# Substitutions in a nanobody against an archaeal PaREP1/PaREP8 protein

An arginine, with a long aliphatic stem and a charged tip, stood beside a strip of leucines and valines on the helical face addressed here. The target was an archaeal PaREP1/PaREP8 family protein from environmental samples, possibly a single domain of it.

Target sequence: MEPADVNDALGRVREALARVLDLYAKGAISIRDGSMERALLELARSLRPMEALVGPQEVVRRPYVGLSTEVELLSGLATALRLRMIQVGKVNVSGVEDFFKRLRDVVERLNSALSGGP

Starting nanobody: QVQLVESGGGPVEAGGSLRLSCAASGRTFGMYAMAWFRQAPGKEREFLSVLRGFGDSPSIADSVKGRFTMSRDPAKITVYLQMNGLKPEDTAVYYCAAKDIFRGRGLNSAEQYDDWGQGTQVTVSS

Predicted structure:
């Protein structure tokens, strides 16, 4: 797995998360124009390339063990945030905080694994 | 890249207080760790505090815990360092720094930060 591939996957997630956080900061927690719903969908989708990237590495490299499961959990959390937004009409703030903290941990593990090379 | 501008420094008497501000430009809400450092004459930059982005409480260095606090404007990308009970040994240039949370590890060392302000001088007289 090349560092450039990891950086590209992280970049997609970063852009999707930035959109969600920007809308949140602007008070867009109950927008009816679909902006937050779309941003949360794109956030969930942005995690698929990352999951595909780390999954094969778990077989051959110990630092990646369990990362695929964590990325799946993040995808599930983003999906749950979107569903709650649809059902309740407002974003779950504590859920966004939890997502961010978990994503930060995954990013730190990925960066550590890349610096540790075989 | 984030552009950072510190303000609020200046002369102050011992026992006094100052509040430093750091205005950031660019997309920084939740995506950057924001930290305060200081550098006294002839010394290395010293870590003071960091906010690791969205929803985090600040981490404060033991050397200033109880006297310094860090906060962020919820609506803006500005961070503050409130300094109380100032002492002459607090005399230094105070720097704001930012690091993309998607890059690297560690937050307590100056080498880990990508973007720096120009600094603001704090001078504490006896």
């Amino acid at each position: 797995m090349e560092p450039a591939d990891v950086n590209d996957a992280l970049g997609r997630v970063r852009e999707a998360l930035a959109r969600v956080l920007d809308l949140y900061a602007k008070g867009a927690i109950s927008i009816r124009d679909g902006s937050m719903e779309r941003a949360l969908l794109e956030l969930a989708r942005s995690l698929r390339p990352m999951e595909a990237l780390v999954g094969p590495q778990e077989v051959v490299r110990r630092p990646y063990v369990g990362l695929s499961t964590e990325v799946e959990l993040l995808s599930g959390l983003a999906t749950a945030l979107r569903l709650r937004m649809i059902q309740v009409g407002k974003v779950n703030v504590s859920g966004v905080e939890d997502f961010f903290k978990r994503l930060r941990d995954v990013v730190e593990r990925l960066n550590s694994a890349l610096s540790g090379g075989p | 890249q984030v552009q950072l501008v510190e303000s609020g420094g200046g002369p102050v008497e011992a026992g006094g207080s100052l509040r430093l501000s750091c205005a950031a430009s660019g997309r920084t809400f939740g995506m950057y760790a924001m930290a305060w450092f200081r550098q006294a004459p002839g010394k290395e930059r010293e870590f003071l505090s960091v906010l690791r982005g969205f929803g985090d409480s600040p981490s404060i260095a033991d050397s200033v815990k109880g006297r310094f606090t860090m906060s962020r404007d919820p609506a803006k990308i500005t961070v503050y360092l409130q300094m109380n009970g100032l002492k002459p040994e607090d005399t230094a240039v105070y720097y704001c720094a930012a690091k993309d949370i998607f890059r690297g590890r560690g937050l307590n060392s100056a080498e880990q930060y990508d973007d720096w302000g120009q600094g603001t001088q704090v001078t504490v007289s006896s």

Every structure and every effect on binding was computed by a predictive model, not measured. Numbering is sequential along each chain and follows no antibody scheme.

That target arginine, Arg14, began in a salt bridge with binder Asp100, with binder Met31 and Phe102 resting against it. Binder Phe54 covered a patch around target Leu21 and Phe100, while binder Arg52 paired with target Glu108. All substitutions were in the nanobody, each made on the best design so far, called the parent.

1. Gly30→Leu + Arg103→Asn scored below the starting design and was dropped. Gly30 in CDR1 had grazed target Leu21 and Phe100, and Arg103 in CDR3 had just reached target Asn111. The variant could not be placed reliably, and such faint contacts did not reveal which substitution was responsible.

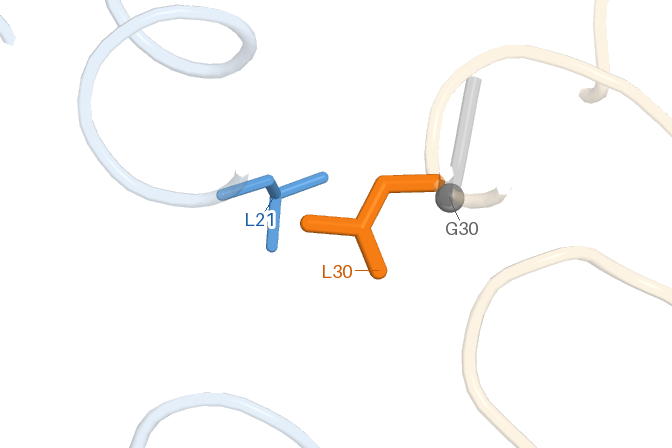
Gly30→Leu overlaid on the parent's pose near target Leu21, with the old residue gray, the new one orange and the target's blue. Dashes in these pictures mark polar contacts in a single prediction; the description keeps to bonds found in a majority of the models.

2. Gly53→Ala + Asn108→Arg gave a predicted gain and became the parent. In CDR2, Gly53 had only brushed target Phe100, whereas Ala53 made a backbone hydrogen bond to target Arg104. Binder Arg52 gained a salt bridge to target Asp105, and CDR3 added contacts with target Asn111 and Val13, although binder Asp56 lost its salt bridge and Phe54 some packing. Binder position 108 made no lasting contact either way, so alanine seemed the likelier contributor, though neither substitution was tested alone.

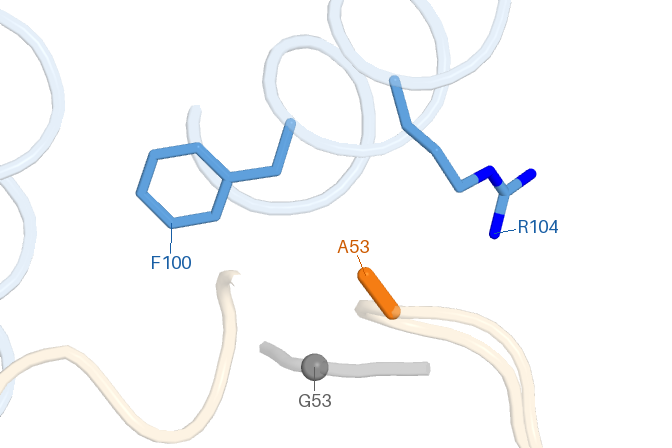
Gly53→Ala with target Phe100 and Arg104.

3. With Phe102→Tyr + Arg105→Gly, both in CDR3, the modelled interaction became much weaker. Phe102 had nestled among target Leu10, Val13, Arg14, Leu17 and Val107, and Arg105 had leaned on target Ser112. No dependable pose remained. Burying a hydroxyl among hydrocarbons could have been costly, as could exchanging a contacting side chain for flexible glycine.

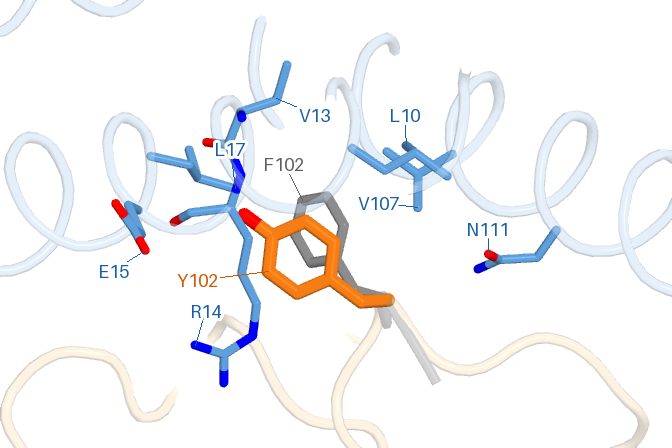
Phe102→Tyr on the parent's pose, among target residues including Leu10, Val13, Leu17 and Val107.

4. Thr28→Ile + Asp100→Phe brought a large predicted loss. Thr28 in CDR1 had no consistent partner at this stage, but Asp100 in CDR3 had lain against target Arg14 and paired with its charge. Phenylalanine cannot form that salt bridge, a plausible cause, although the paired substitutions and an uncertain pose prevented a firm assignment.

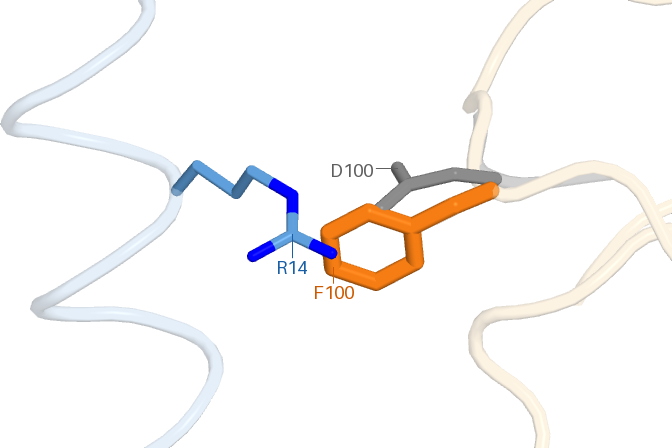
Asp100→Phe superimposed on the parent's pose beside target Arg14.

5. Ile101→Leu alone scored far below the parent. This CDR3 isoleucine had rested on target Arg104 and made a backbone hydrogen bond to target Asn111; with leucine, the nanobody found no convincing placement. Moving a side-chain branch can alter a loop's conformational preferences, but the contacts did not explain so large an effect.

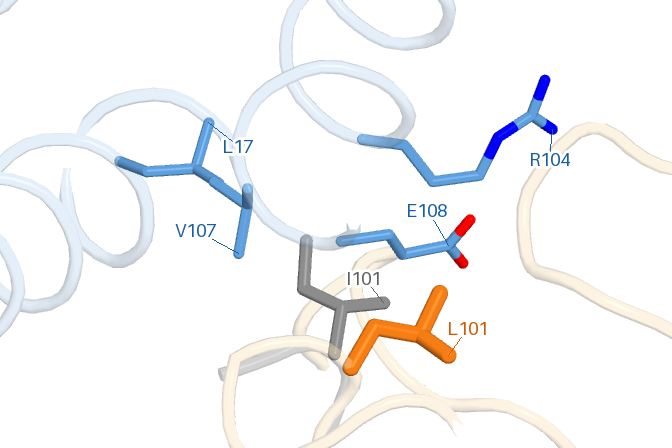
Ile101→Leu on the parent's pose, with target Leu17, Arg104, Val107 and Glu108.

6. Ala33→Asn + Ile101→Leu strengthened the modelled interaction, and both were carried forward. Leu101 lay across target Arg104, Val107 and Glu108, broader packing than isoleucine had achieved. In CDR1, Asn33 just reached target Glu108, where alanine had made no stable contact. Only Asn33 separated this design from the preceding one, so it evidently made the leucine acceptable, perhaps by supporting the CDR3 conformation. Whether asparagine would have helped alone was not tested.

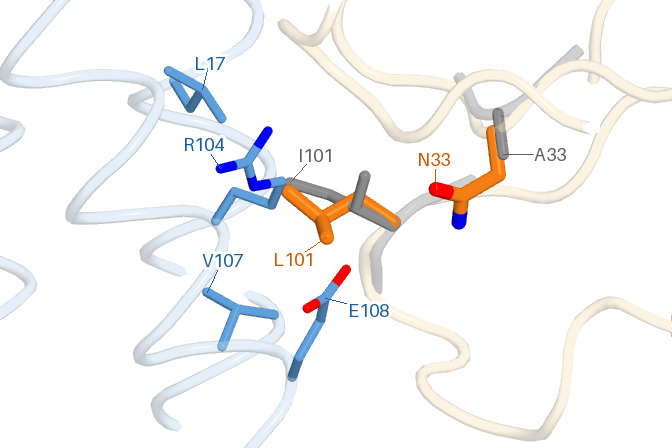
Ala33→Asn + Ile101→Leu with target Leu17, Arg104, Val107 and Glu108.

7. Phe54→Tyr + Phe102→Trp scored far below the new parent. Phe54 in CDR2 had covered target Leu21 and Phe100, while Phe102 occupied the pocket around target Val13, Leu17 and Val107. Both replacements added bulk and a polar group at largely nonpolar sites, and either might have spoiled the fit. The resulting pose was too uncertain to tell.

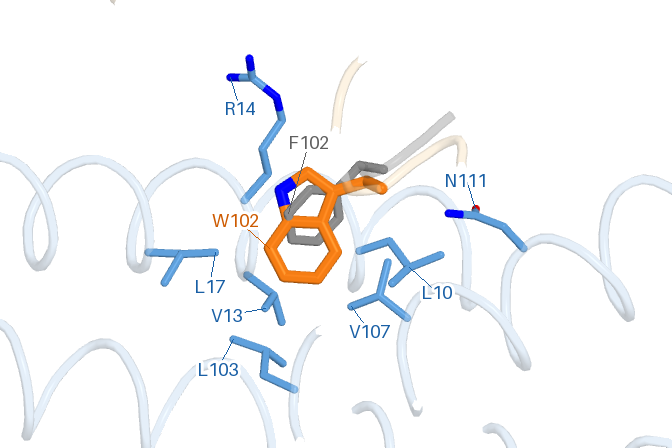
Phe102→Trp overlaid on the parent's pose, with target neighbours including Val13, Leu17, Leu103 and Val107.

8. A large predicted loss followed Phe102→Leu, with no trustworthy placement of the nanobody. Here the position was tested alone. Leucine preserved hydrophobicity, so that property was apparently insufficient: spanning target Leu10, Val13, Arg14, Leu17 and Val107 probably required the reach and flat face of the phenyl ring.

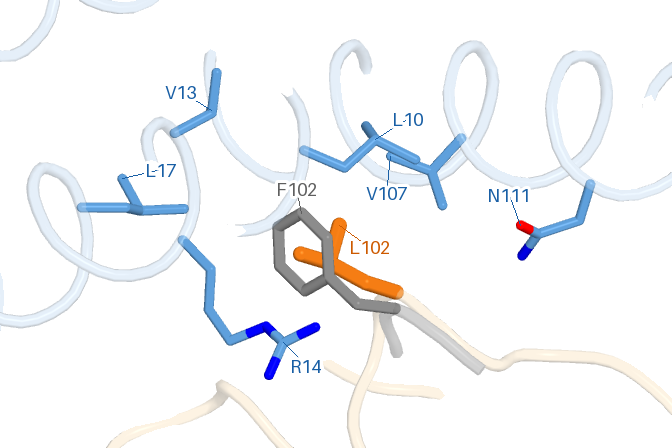
Phe102→Leu among target Leu10, Val13, Arg14, Leu17, Val107 and Asn111.

9. Arg27→Glu + Gly104→Asn made the modelled interaction much weaker. Arg27 in CDR1 had lain against target Ala25; Glu27 instead formed a salt bridge with target Arg14, and the pose shifted. In CDR3, Asn104 skimmed target Asn111 much as glycine had. The new charge pair may have drawn the nanobody out of a better arrangement, though losing glycine's backbone freedom could also have mattered.

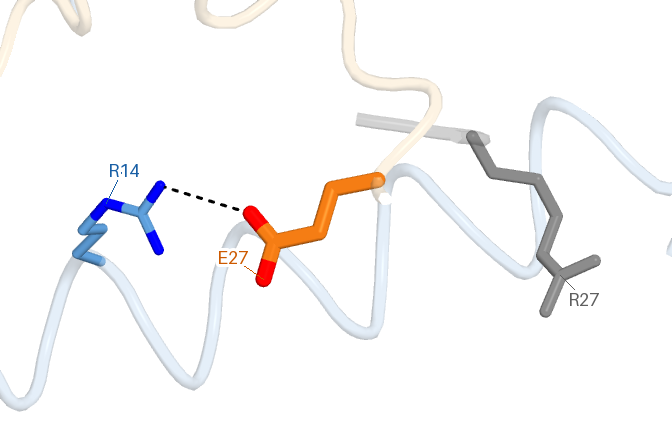
Arg27→Glu beside target Arg14, with the parent superimposed on the new pose.

10. Arg27→Asn + Gly104→Arg also scored far below the parent, this time without a well-defined pose. Asparagine shortened the side chain that had met target Ala25, and arginine added bulk near target Asn111. Since this design and the preceding one both removed Arg27 and Gly104 together, the importance of each remained unresolved.

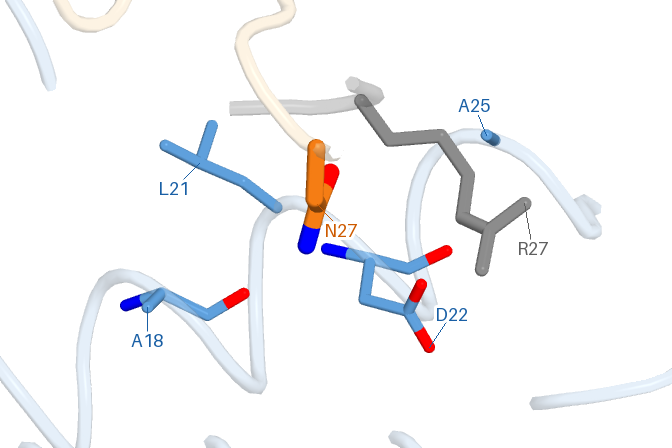
Arg27→Asn on the parent's pose, with target Ala18, Leu21, Asp22 and Ala25.

11. Gly30→Leu on its own produced a predicted gain and was kept. Glycine had no persistent contact in this parent, whereas leucine settled against target Leu21, a natural hydrophobic match. Target Leu17 lost binder Met31 but gained binder Phe54, and binder Arg27 approached the similarly charged target Lys26. The loss in design 1 might therefore have come from Arg103→Asn, or from the different parent in which Leu30 was first tried.

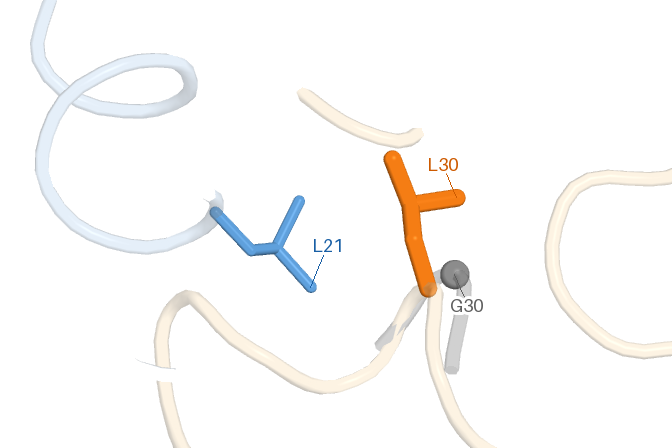
Gly30→Leu beside target Leu21.

12. Asn33→Pro sharply weakened the modelled interaction. The light contact with target Glu108 disappeared, and the effects spread along CDR1: Arg27 lost its salt bridge to target Asp22 and its proximity to target Lys26, while Thr28 left target Ala18. Proline restricts the backbone and lacks an amide hydrogen, so it probably disturbed how the loop was presented.

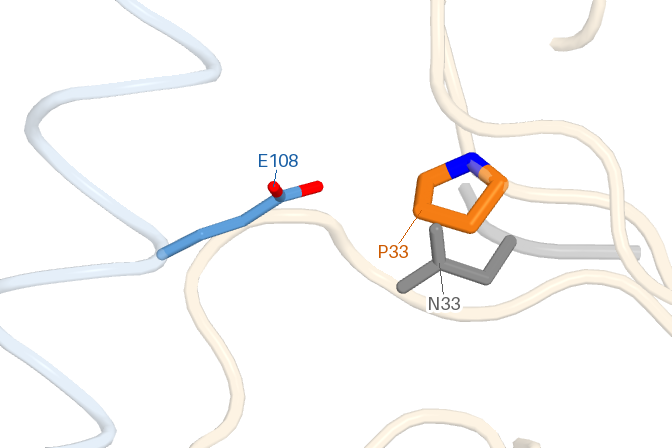
Asn33→Pro with target Glu108.

13. Asp100→Asn + Arg105→Lys scored below the parent. Neutral Asn100 kept only a glancing contact with target Arg14 in place of the salt bridge, and binder Tyr32 lost its hydrogen bond to the same arginine. Lys105 retained the positive charge but not arginine's contacts with target Ser112 and Ser115. Binder Thr28 also came off target Leu21. Both conservative substitutions thus removed interactions, and either could have contributed.

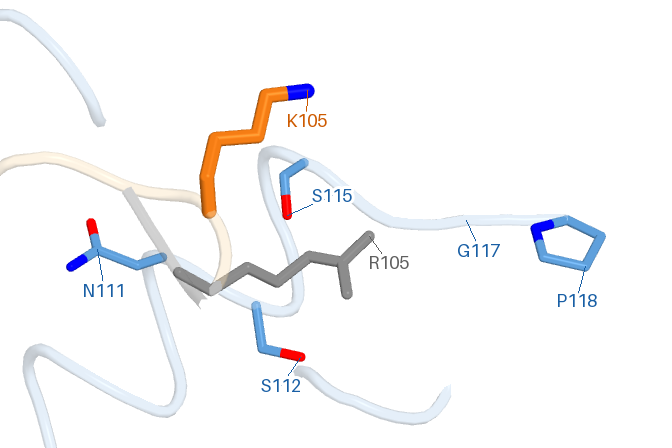
Arg105→Lys with target residues including Asn111, Ser112 and Ser115.

14. For Thr28→Leu + Phe102→Asp, the predicted loss was large and the pose unresolved. Thr28 had by now been lying against target Ala18, Leu21 and Asp22, where leucine might have been crowded. The stronger suspect was aspartate, which replaced the phenyl ring with a small charged group that is costly to strip of water in a mostly hydrophobic pocket.

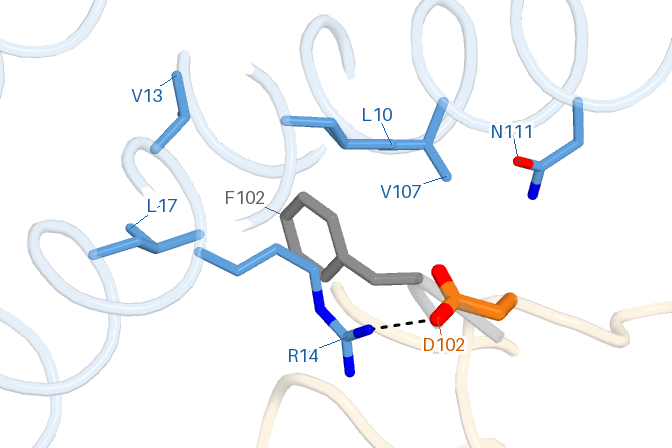
Phe102→Asp among target Leu10, Val13, Arg14, Leu17, Val107 and Asn111.

15. Asn33→Tyr + Phe102→Trp left the modelled interaction far weaker, with no reliable placement. Tyrosine introduced a large ring where asparagine had only skirted target Glu108, and tryptophan enlarged the ring between target Leu10, Leu17 and Val107. Tryptophan had now scored poorly with two different partners, suggesting a poor fit without proving it.

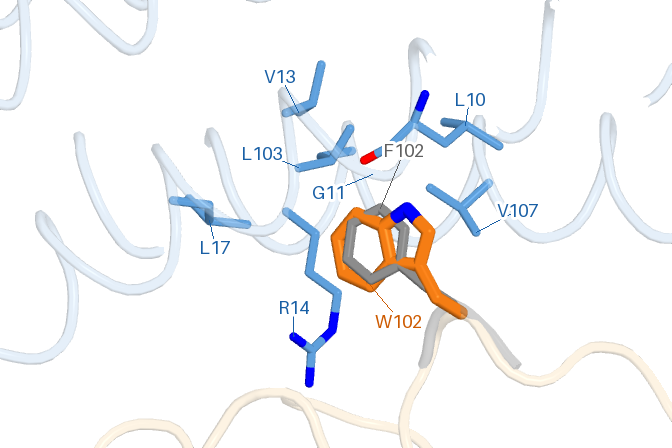
Phe102→Trp with target residues including Leu10, Gly11, Val13, Leu17 and Val107.

16. Leu30→Gln + Phe54→Gly scored far below the parent. Leu30 had met target Leu21, and Phe54 had covered target Leu17, Leu21 and Phe100. Making one polar and removing the other's side chain presumably stripped the hydrophobic cover from this shared patch. No credible pose emerged, and the two effects could not be separated.

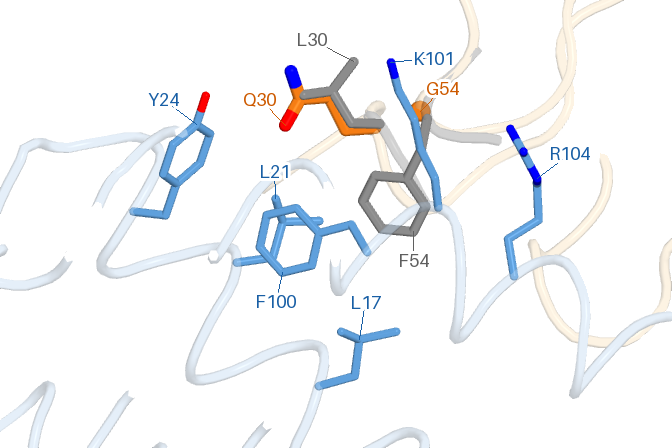
Leu30→Gln + Phe54→Gly on the parent's pose, with target residues including Leu17, Leu21 and Phe100.

The best overall was design 11, carrying Gly30→Leu + Ala33→Asn + Gly53→Ala + Ile101→Leu + Asn108→Arg. Its interface was predicted with confidence, and its modelled interaction was far stronger than that of the starting nanobody.

Final sequence: QVQLVESGGGPVEAGGSLRLSCAASGRTFLMYNMAWFRQAPGKEREFLSVLRAFGDSPSIADSVKGRFTMSRDPAKITVYLQMNGLKPEDTAVYYCAAKDLFRGRGLRSAEQYDDWGQGTQVTVSS

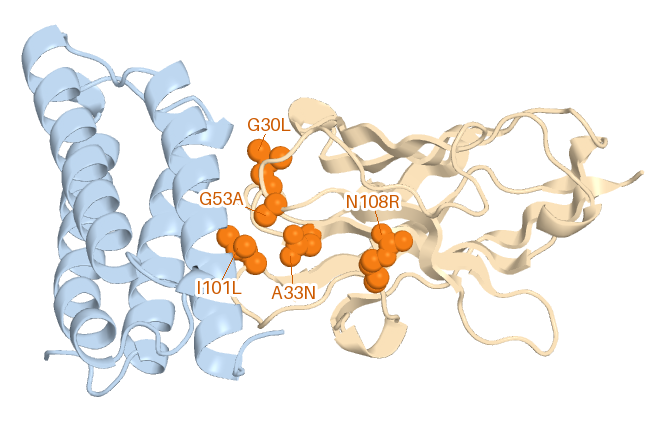
The whole final complex, with the target pale blue, the binder pale orange and side chains that differ from the start as orange spheres.

Against this target, the predictions favored closely fitted hydrophobic side chains. The clearest case was binder Phe102, among target Leu10, Val13, Arg14, Leu17 and Val107. Leucine alone could not replace it, and designs with tyrosine, tryptophan or aspartate there all scored far lower, though each carried a second substitution. Around target Leu21, the preferred design placed nonpolar Leu30, Met31 and Phe54, with direct evidence for the benefit of Leu30.

Around that core, the predictions favored keeping the polar partners: binder Asp100 and Tyr32 for target Arg14, binder Arg52 for target Asp105 and Glu108, and the backbone of binder Ala53 for target Arg104. At the edges, binder Arg27 paired with target Asp22, and binder Arg105 lay on target Ser112 and Ser115. These assignments rested on contacts and paired substitutions, so they were less certain.

Context mattered too: binder Leu101 was favored alongside Asn33 but not Ala33. The predictions argued against proline at binder position 33 and against resizing or polarizing the ring at 102, and they counselled caution in removing the charge at 100, the ring at 54, or Arg27 and Gly104 together.